# Editing a nanobody against a UBC core domain

The target was a UBC core domain-containing protein from Dikarya.

Target sequence: MTYWNGTILGPPHSNHANRIYSLSIECGPNYPDEPPKIKFISRVNLPCVDVNTGEVKPTEFHTLRDWKRSYTMETILLELRKEMALPANKKLGQPKEGTTF

Starting nanobody, numbered sequentially rather than by an antibody scheme: QVQLQESGGGLVQAGGSLRLSCTTSGFTFSISYVSWFRQAPGEEREFVGEISVTSGSTRYADSVKGRFTISRDNAKNTFYLQMNSLKTEDTAVYYCARVFLLIMRKGGEPPNPWGQGTQVTVSS

Predicted complex (target, then binder):
């Protein structure tokens, strides 16, 4: 069991731009055979993120849903940043910068 | 916490050129993306451009397209921002930052991607 802090710089040309997103990553005893648990600490409005807890919902995020042991924690961060930049997501209204779940 | 260090700033006349450097002071994880930002006094930090380390692909803010180029030294963890045809509105502190940071938790505070930056002043 290991715990990690992660950050993502929000992608340009989106409502996430210029924001620093902090995440908590929990690697259980079966990692990397099983995916880690991912939780945003910084508030974000993103469909794959639980509005109340900040948890990245595995069933709503392809990287966790279709997990492969060859993926890394950086794979997850990269794909979350791509989610922020999707046309459906990039203009979603975002919570006040600096607020947390 | 590993930060990238900026250097190469200075005073330059409008229409001139300047090359900024971005070097790492340590290695805990591979660097996959590096971004350049700038901040003028009294303004919010503004995206300038970024490079994917693995593919070499770059993207730029509209305000700098065609004038600025990001590159890297293949043998070193050094990234460059070549700034040409400089304008007075390019005056700012320039920052390079890792797009993704990961650190094993030993405290609650997340790592800060921002360094001290390097000042670029463009005179008319």
């Amino acid at each position: 069991m290991t715990y990690w802090n992660g950050t993502i710089l929000g992608p340009p040309h989106s409502n996430h731009a210029n924001r620093i997103y902090s995440l908590s990553i929990e690697c259980g005893p079966n990692y990397p055979d099983e995916p880690p648990k991912i939780k945003f600490i910084s508030r974000v409005n993103l469909p794959c993120v639980d509005v109340n807890t900040g948890e990245v919902k595995p069933t709503e995020f392809h990287t966790l849903r279709d997990w492969k042991r060859s993926y890394t924690m950086e794979t997850i961060l990269l794909e979350l940043r791509k989610e922020m930049a999707l046309p459906a997501n990039k203009k979603l209204g975002q919570p006040k910068e600096g607020t947390t779940f | 916490q590993v930060q990238l260090q900026e250097s190469g700033g200075g005073l330059v006349q409008a229409g001139g050129s300047l090359r900024l450097s971005c070097t790492t002071s340590g290695f805990t994880f591979s660097i996959s993306y590096v971004s350049w930002f700038r901040q003028a006094p009294g303004e919010e930090r503004e995206f300038v451009g970024e490079i994917s380390v693995t593919s070499g692909s770059t993207r730029y803010a509209d305000s700098v397209k065609g004038r600025f180029t990001i590159s890297r030294d293949n043998a070193k963890n050094t990234f460059y921002l070549q700034m040409n045809s400089l304008k007075t509105e390019d005056t700012a502190v320039y920052y390079c930052a890792r797009v993704f940071l990961l650190i094993m938790r030993k405290g609650g505070e997340p790592p800060n991607p921002w360094g001290q930056g390097t000042q670029v002043t463009v005179s008319s």

All structures and binding outcomes here were predicted by computer, and none was measured experimentally.

1. The first trial made the edits V99E/M104L in the binder's CDR3, and predicted binding dropped. E99 kept the valine's backbone hydrogen bond to target L9 and its contact with target R81, while L104 still lay against target W4. Elsewhere, binder S32 lost its hydrogen bond to target E74, and binder F100 left target R81. Partly burying a charge may have been costly, but the edits were not separated. The starting design remained the parent sequence.

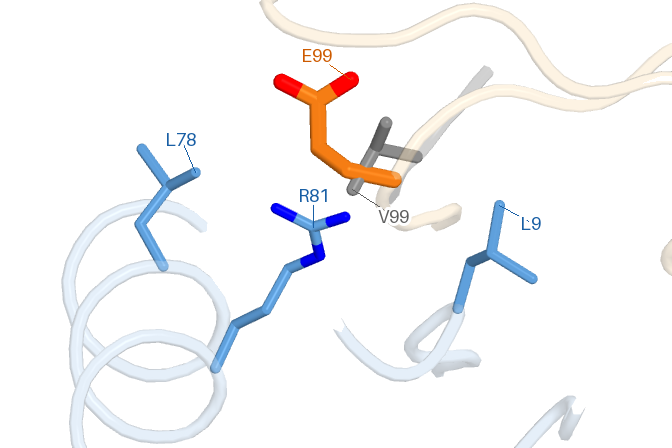
V99E beside target L9, L78 and R81, with the old side chain gray, the new one orange and target residues blue. Only one of the repeated predictions is pictured each time, with dashes for its possible hydrogen bonds; the text goes by what most predictions agree on, which may be fewer bonds.

2. Computationally, the binder carrying P113Q bound much less favorably than the parent sequence. The CDR3 proline had rested on target I20. Glutamine kept that contact and added target T7, while binder F37 gained target N18, so the contacts did not explain the loss. Proline's rigid ring may have helped shape the end of the loop, and it was retained.

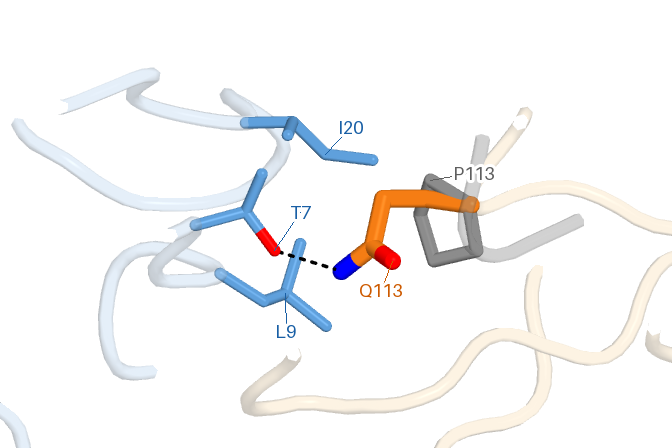
P113Q beside target T7, L9 and I20.

3. Predicted binding strength for the Y33I variant was higher than for the parent sequence. The CDR1 tyrosine had leaned on target L78, whereas isoleucine only grazed target L78 and R81. Reduced contact did not itself explain the gain, although a smaller side chain may have fitted more easily beside this helix. Y33I was carried forward.

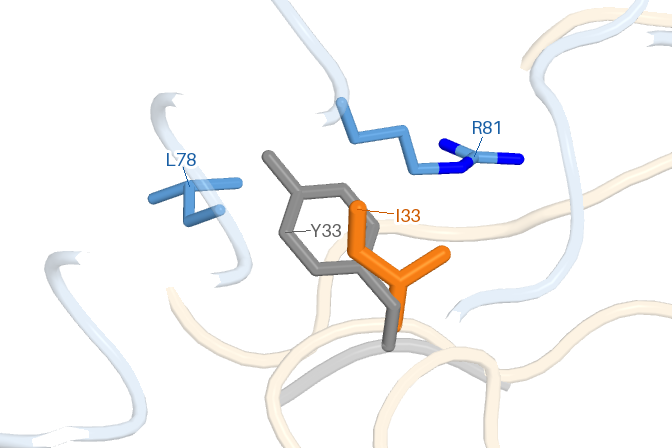
Y33I beside target L78 and R81.

4. The model suggested that S35R/F100W left affinity far lower than before. In CDR1, S35 had lightly brushed target R81, while F100 in CDR3 had nestled among target I8, L77, L78 and R81. The variant could not be placed reliably, so its contacts were unknown. Repulsion between arginines or crowding by tryptophan could have been responsible. Both edits were discarded.

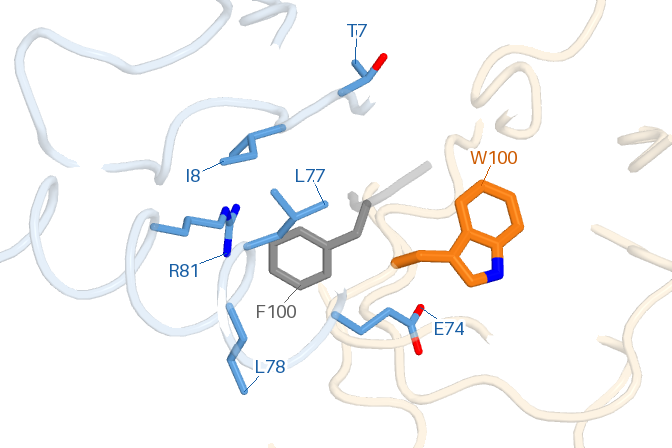
F100W laid onto the earlier design's pose, near target I8, L77, L78 and R81.

5. With I33W/R105I, modelled binding fell. W33 in CDR1 made contact with target L78. In CDR3, I105 preserved the backbone pairing with target Y3 but lost the arginine's hydrogen bonds to target N5, S24 and the W4 backbone, which a hydrocarbon side chain cannot make. Either that loss or renewed aromatic bulk at binder position 33 could have mattered. Neither edit was kept.

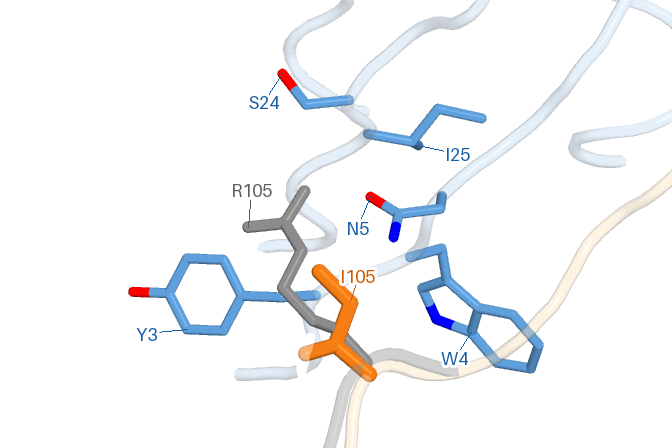
R105I beside target Y3, W4, N5 and S24.

6. The binder carrying V99Y was computed to bind far less well than the parent sequence. Valine had paired its backbone with target L9 and touched target L9 and R81. With tyrosine, no dependable binding arrangement emerged, perhaps because a broad, rigid ring could not fit beside the target strand. The edit was dropped.

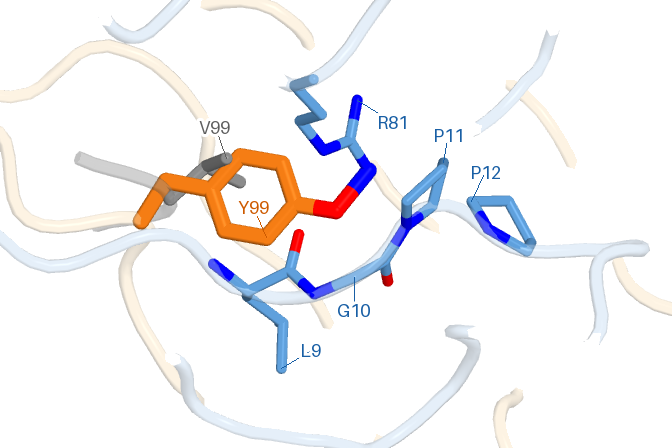
V99Y beside target L9, P12 and R81.

7. Binding of the I103L/M104L variant was predicted to be stronger than that of the parent sequence. These CDR3 positions kept their roles, with L103 bonded to the backbone of target N5 and L104 against target W4, so the contacts offered no clear explanation. Leucine's shape may have suited this strand edge, but neither edit could be credited alone. Both were carried forward.

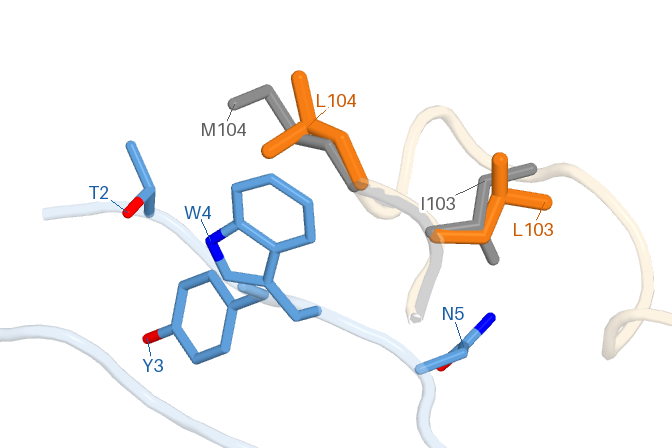
I103L/M104L beside target T2, Y3, W4 and N5.

8. According to the model, L102M/R105F left affinity much lower. Binder L102 had sat against target helix residues M73, E74 and L77, and binder R105 had hydrogen-bonded to the target's strands. The variant's placement was too uncertain to interpret. Phenylalanine could not have supplied arginine's side-chain hydrogen bonds, though methionine may also have fitted poorly. The parent sequence stood.

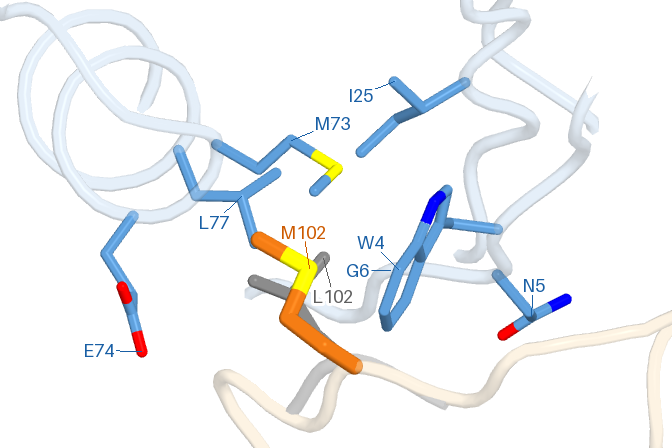
L102M beside target W4, M73, E74 and L77.

9. When S30K/E109N was tried, predicted binding held about steady. Position 30 in CDR1 only skimmed target E74 as either serine or lysine, so the added positive charge produced no salt bridge. Position 109 in CDR3 went from marginal contact with target N5 to no consistent contact. Both positions appeared peripheral, and the edits were not adopted.

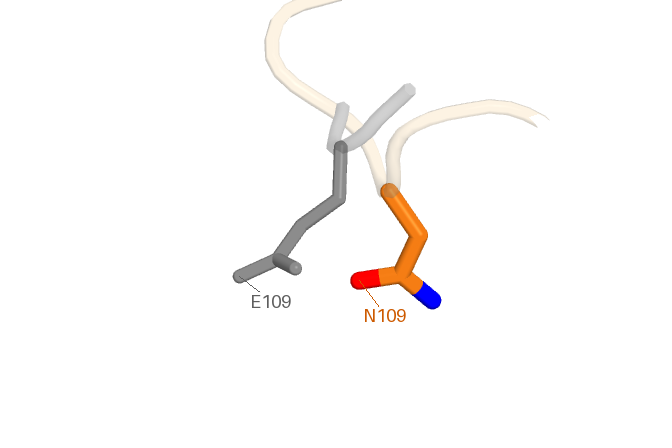
E109N, with no target residue near enough to be drawn.

10. Computationally, the binder carrying L102F compared very unfavorably with the parent sequence. Phenylalanine retained the leucine's contacts with target M73, E74 and L77 and also reached target W4 and I25, while binder F100 lost touch with target E74. The ring may have been too bulky for the space between helix and sheet, touching more residues while fitting less well. Leucine stayed.

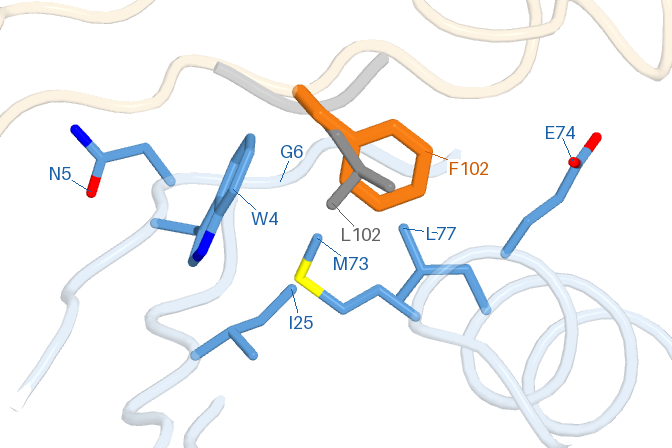
L102F among target W4, I25, M73, E74 and L77.

11. Modelled binding strength for the V99M variant exceeded that of the parent sequence. Methionine gave up valine's backbone bond to target L9 and contact with target R81, and instead spanned target strand residues T7, I8 and L9 and helix residues L77 and L78. The binder shifted, and its F100 left target I8, E74 and L77. Binder F29 met target W4, binder I33 met target L9, and the backbone of binder R45 bonded to target N18. A flexible, nonpolar side chain apparently took over much of the groove that F100 had filled. V99M was carried forward.

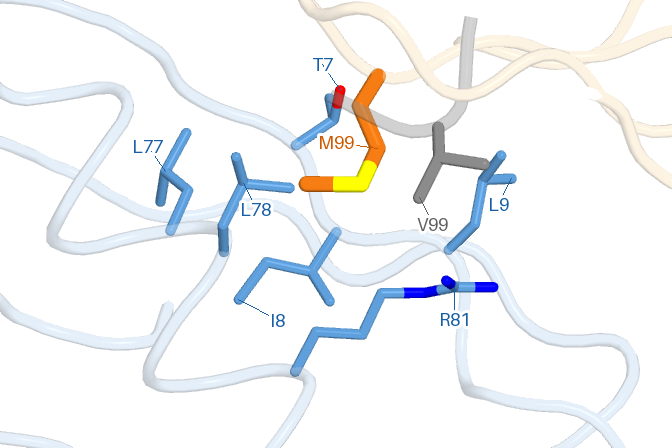
V99M among target T7, I8, L9, L77, L78 and R81.

12. The model indicated that M99V/L104P lowered affinity. The pose moved again, with V99 regaining its backbone bond to target L9 and binder F100 returning to target I8 and L77, while binder R45 lost a salt bridge to target E97. P104 still touched target W4 but lacked the leucine's backbone bond to target Y3, consistent with proline having no amide hydrogen. Either edit could have contributed, and both were discarded.

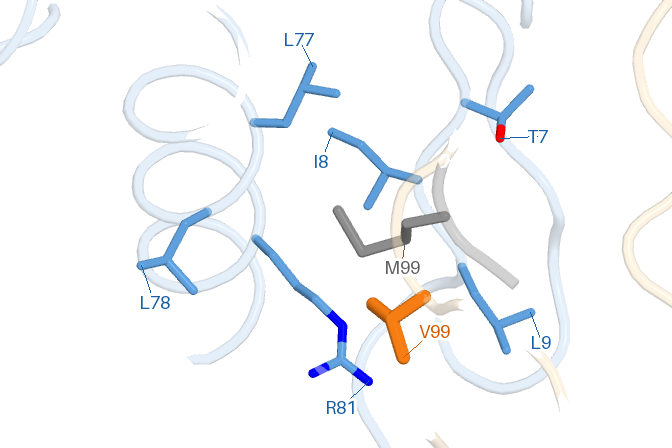
M99V among target I8, L9, L77, L78 and R81.

13. With I31L/L102V, predicted binding rose. In CDR1, L31 kept the isoleucine's contact with target E74 but released target L77 and L78, and neighboring binder S32 gained a backbone hydrogen bond to target E74. In the pose adopted with M99, binder position 102 already paired with the backbone of target N5, and valine preserved this bond. Valine's preference for extended strands may have helped, as may the CDR1 adjustment. The edits were carried forward together.

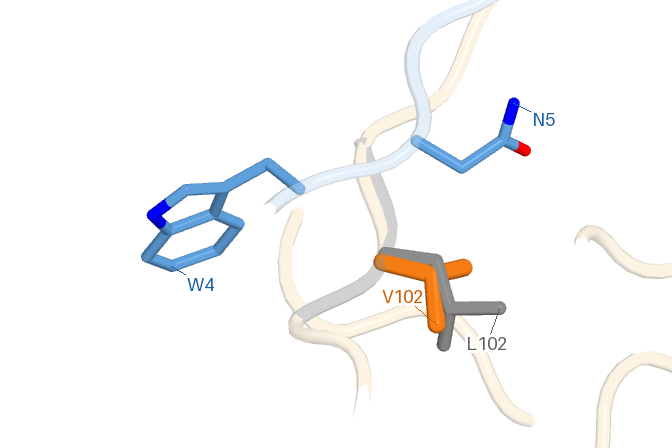
L102V beside target W4 and N5.

14. The binder carrying S32N/M99S was computed to bind far more weakly than the parent sequence. N32 in CDR1 lost the serine's hydrogen bonds to target E74. S99 bonded to the backbone of target L9 and touched target R81, but no longer reached target I8, L77 or L78. Binder L103 and L104 also lost their packing against target T2 and Y3, respectively. Removing a polar anchor, a hydrophobic one or both probably caused the decline. Neither edit was kept.

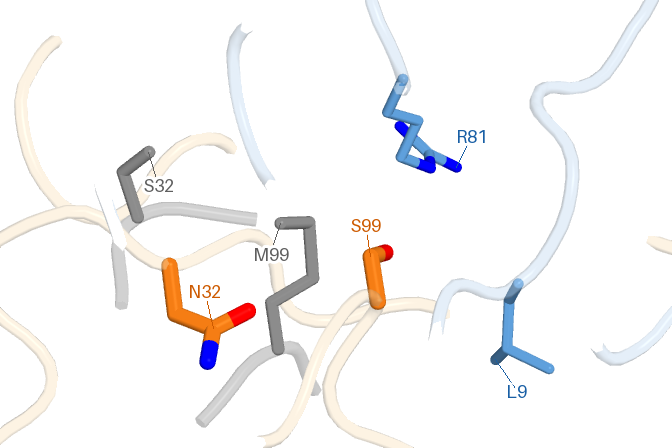
S32N/M99S near target L9 and R81, with the old binder laid onto the new pose.

15. Expected binding strength for the S32I/L101H variant was lower than for the parent sequence. I32 exchanged hydrogen bonds to target E74 for packing against target E74, L77 and L78. In CDR3, H101 held the leucine's contact with target M73 but lost target L77. Binder T28 and F29 also left target W4. The pair plausibly mismatched both sites, putting a nonpolar group beside a carboxylate and a polar ring on a hydrophobic patch. The parent sequence was retained.

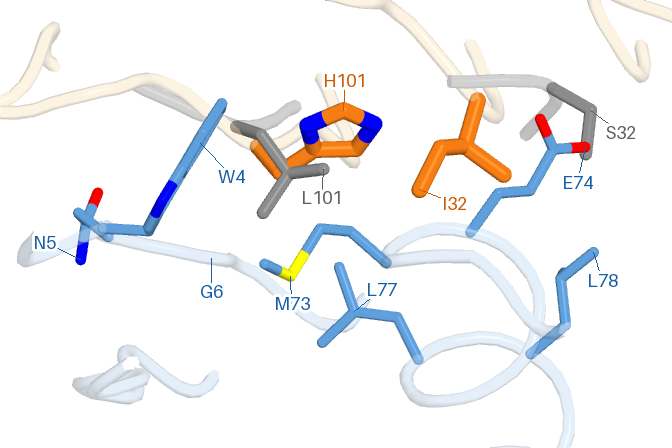
S32I/L101H beside target M73, E74, L77 and L78.

16. The model suggested that R98Y/L101F, both in CDR3, left affinity far lower than before. R98 had scarcely reached target T7 and L9, whereas Y98 made a backbone hydrogen bond to target T7. F101 added target W4 and E74 to the leucine's contacts, but binder T28 and F29 lost target W4, and binder L31 lost target E74. The added aromatic bulk may have displaced CDR1, although neither edit was tested alone. Both were dropped.

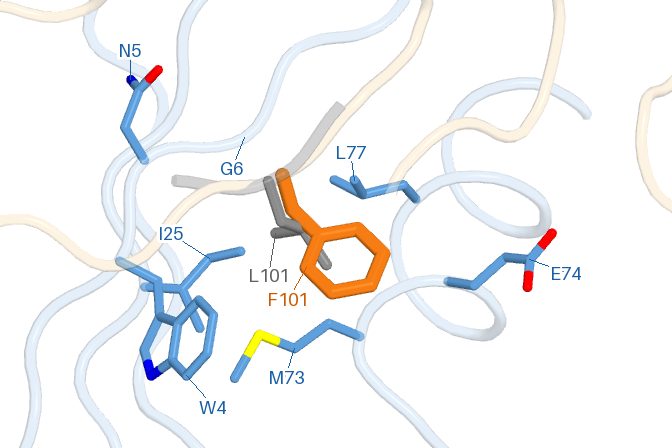
L101F among target W4, M73, E74 and L77.

The best design came from trial 13 and carried I31L/Y33I/V99M/L102V/I103L/M104L. It was predicted to bind far better than the starting nanobody, with a confidently modelled interface.

Final sequence: QVQLQESGGGLVQAGGSLRLSCTTSGFTFSLSIVSWFRQAPGEEREFVGEISVTSGSTRYADSVKGRFTISRDNAKNTFYLQMNSLKTEDTAVYYCARMFLVLLRKGGEPPNPWGQGTQVTVSS

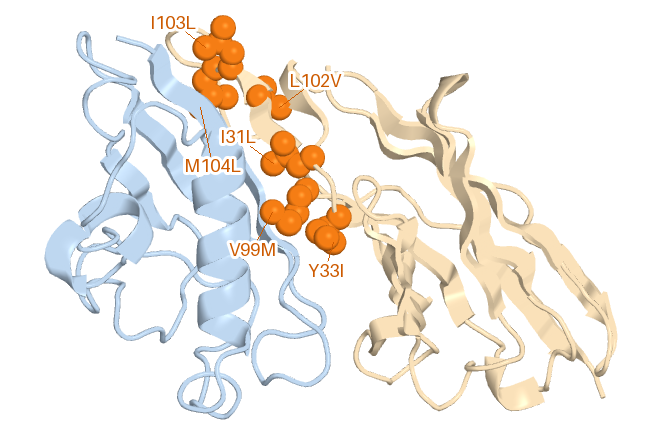
The whole final complex, with the target pale blue, the binder pale orange and side chains that differ from the start as orange spheres.

The predictions favored a CDR3 that paired its backbone with the target's strand edge, through binder F100, V102 and L104 opposite target T7, N5 and Y3. They also favored nonpolar, nonaromatic side chains facing the helix: flexible M99 reaching from target I8 and L9 to L77 and L78, and L101 against target M73 and L77. In CDR1, the preferred design placed F29 on target W4, a small hydrogen-bonding serine at 32 beside target E74, and isoleucine rather than an aromatic residue at 33. Around this core, binder E50 and R45 formed salt bridges with target R81 and E97, respectively, and binder P113 and W114 covered target I20.

The clearest edits to avoid, according to the predictions, were V99Y, L102F and P113Q, each tested alone before the pose shifted. Paired edits argued more tentatively against polar residues at binder position 99, rings at 101, proline at 104 and replacing S32. Overall, the modelled interface appeared to reward side chains that fitted the groove and preserved strand pairing more than it rewarded added bulk.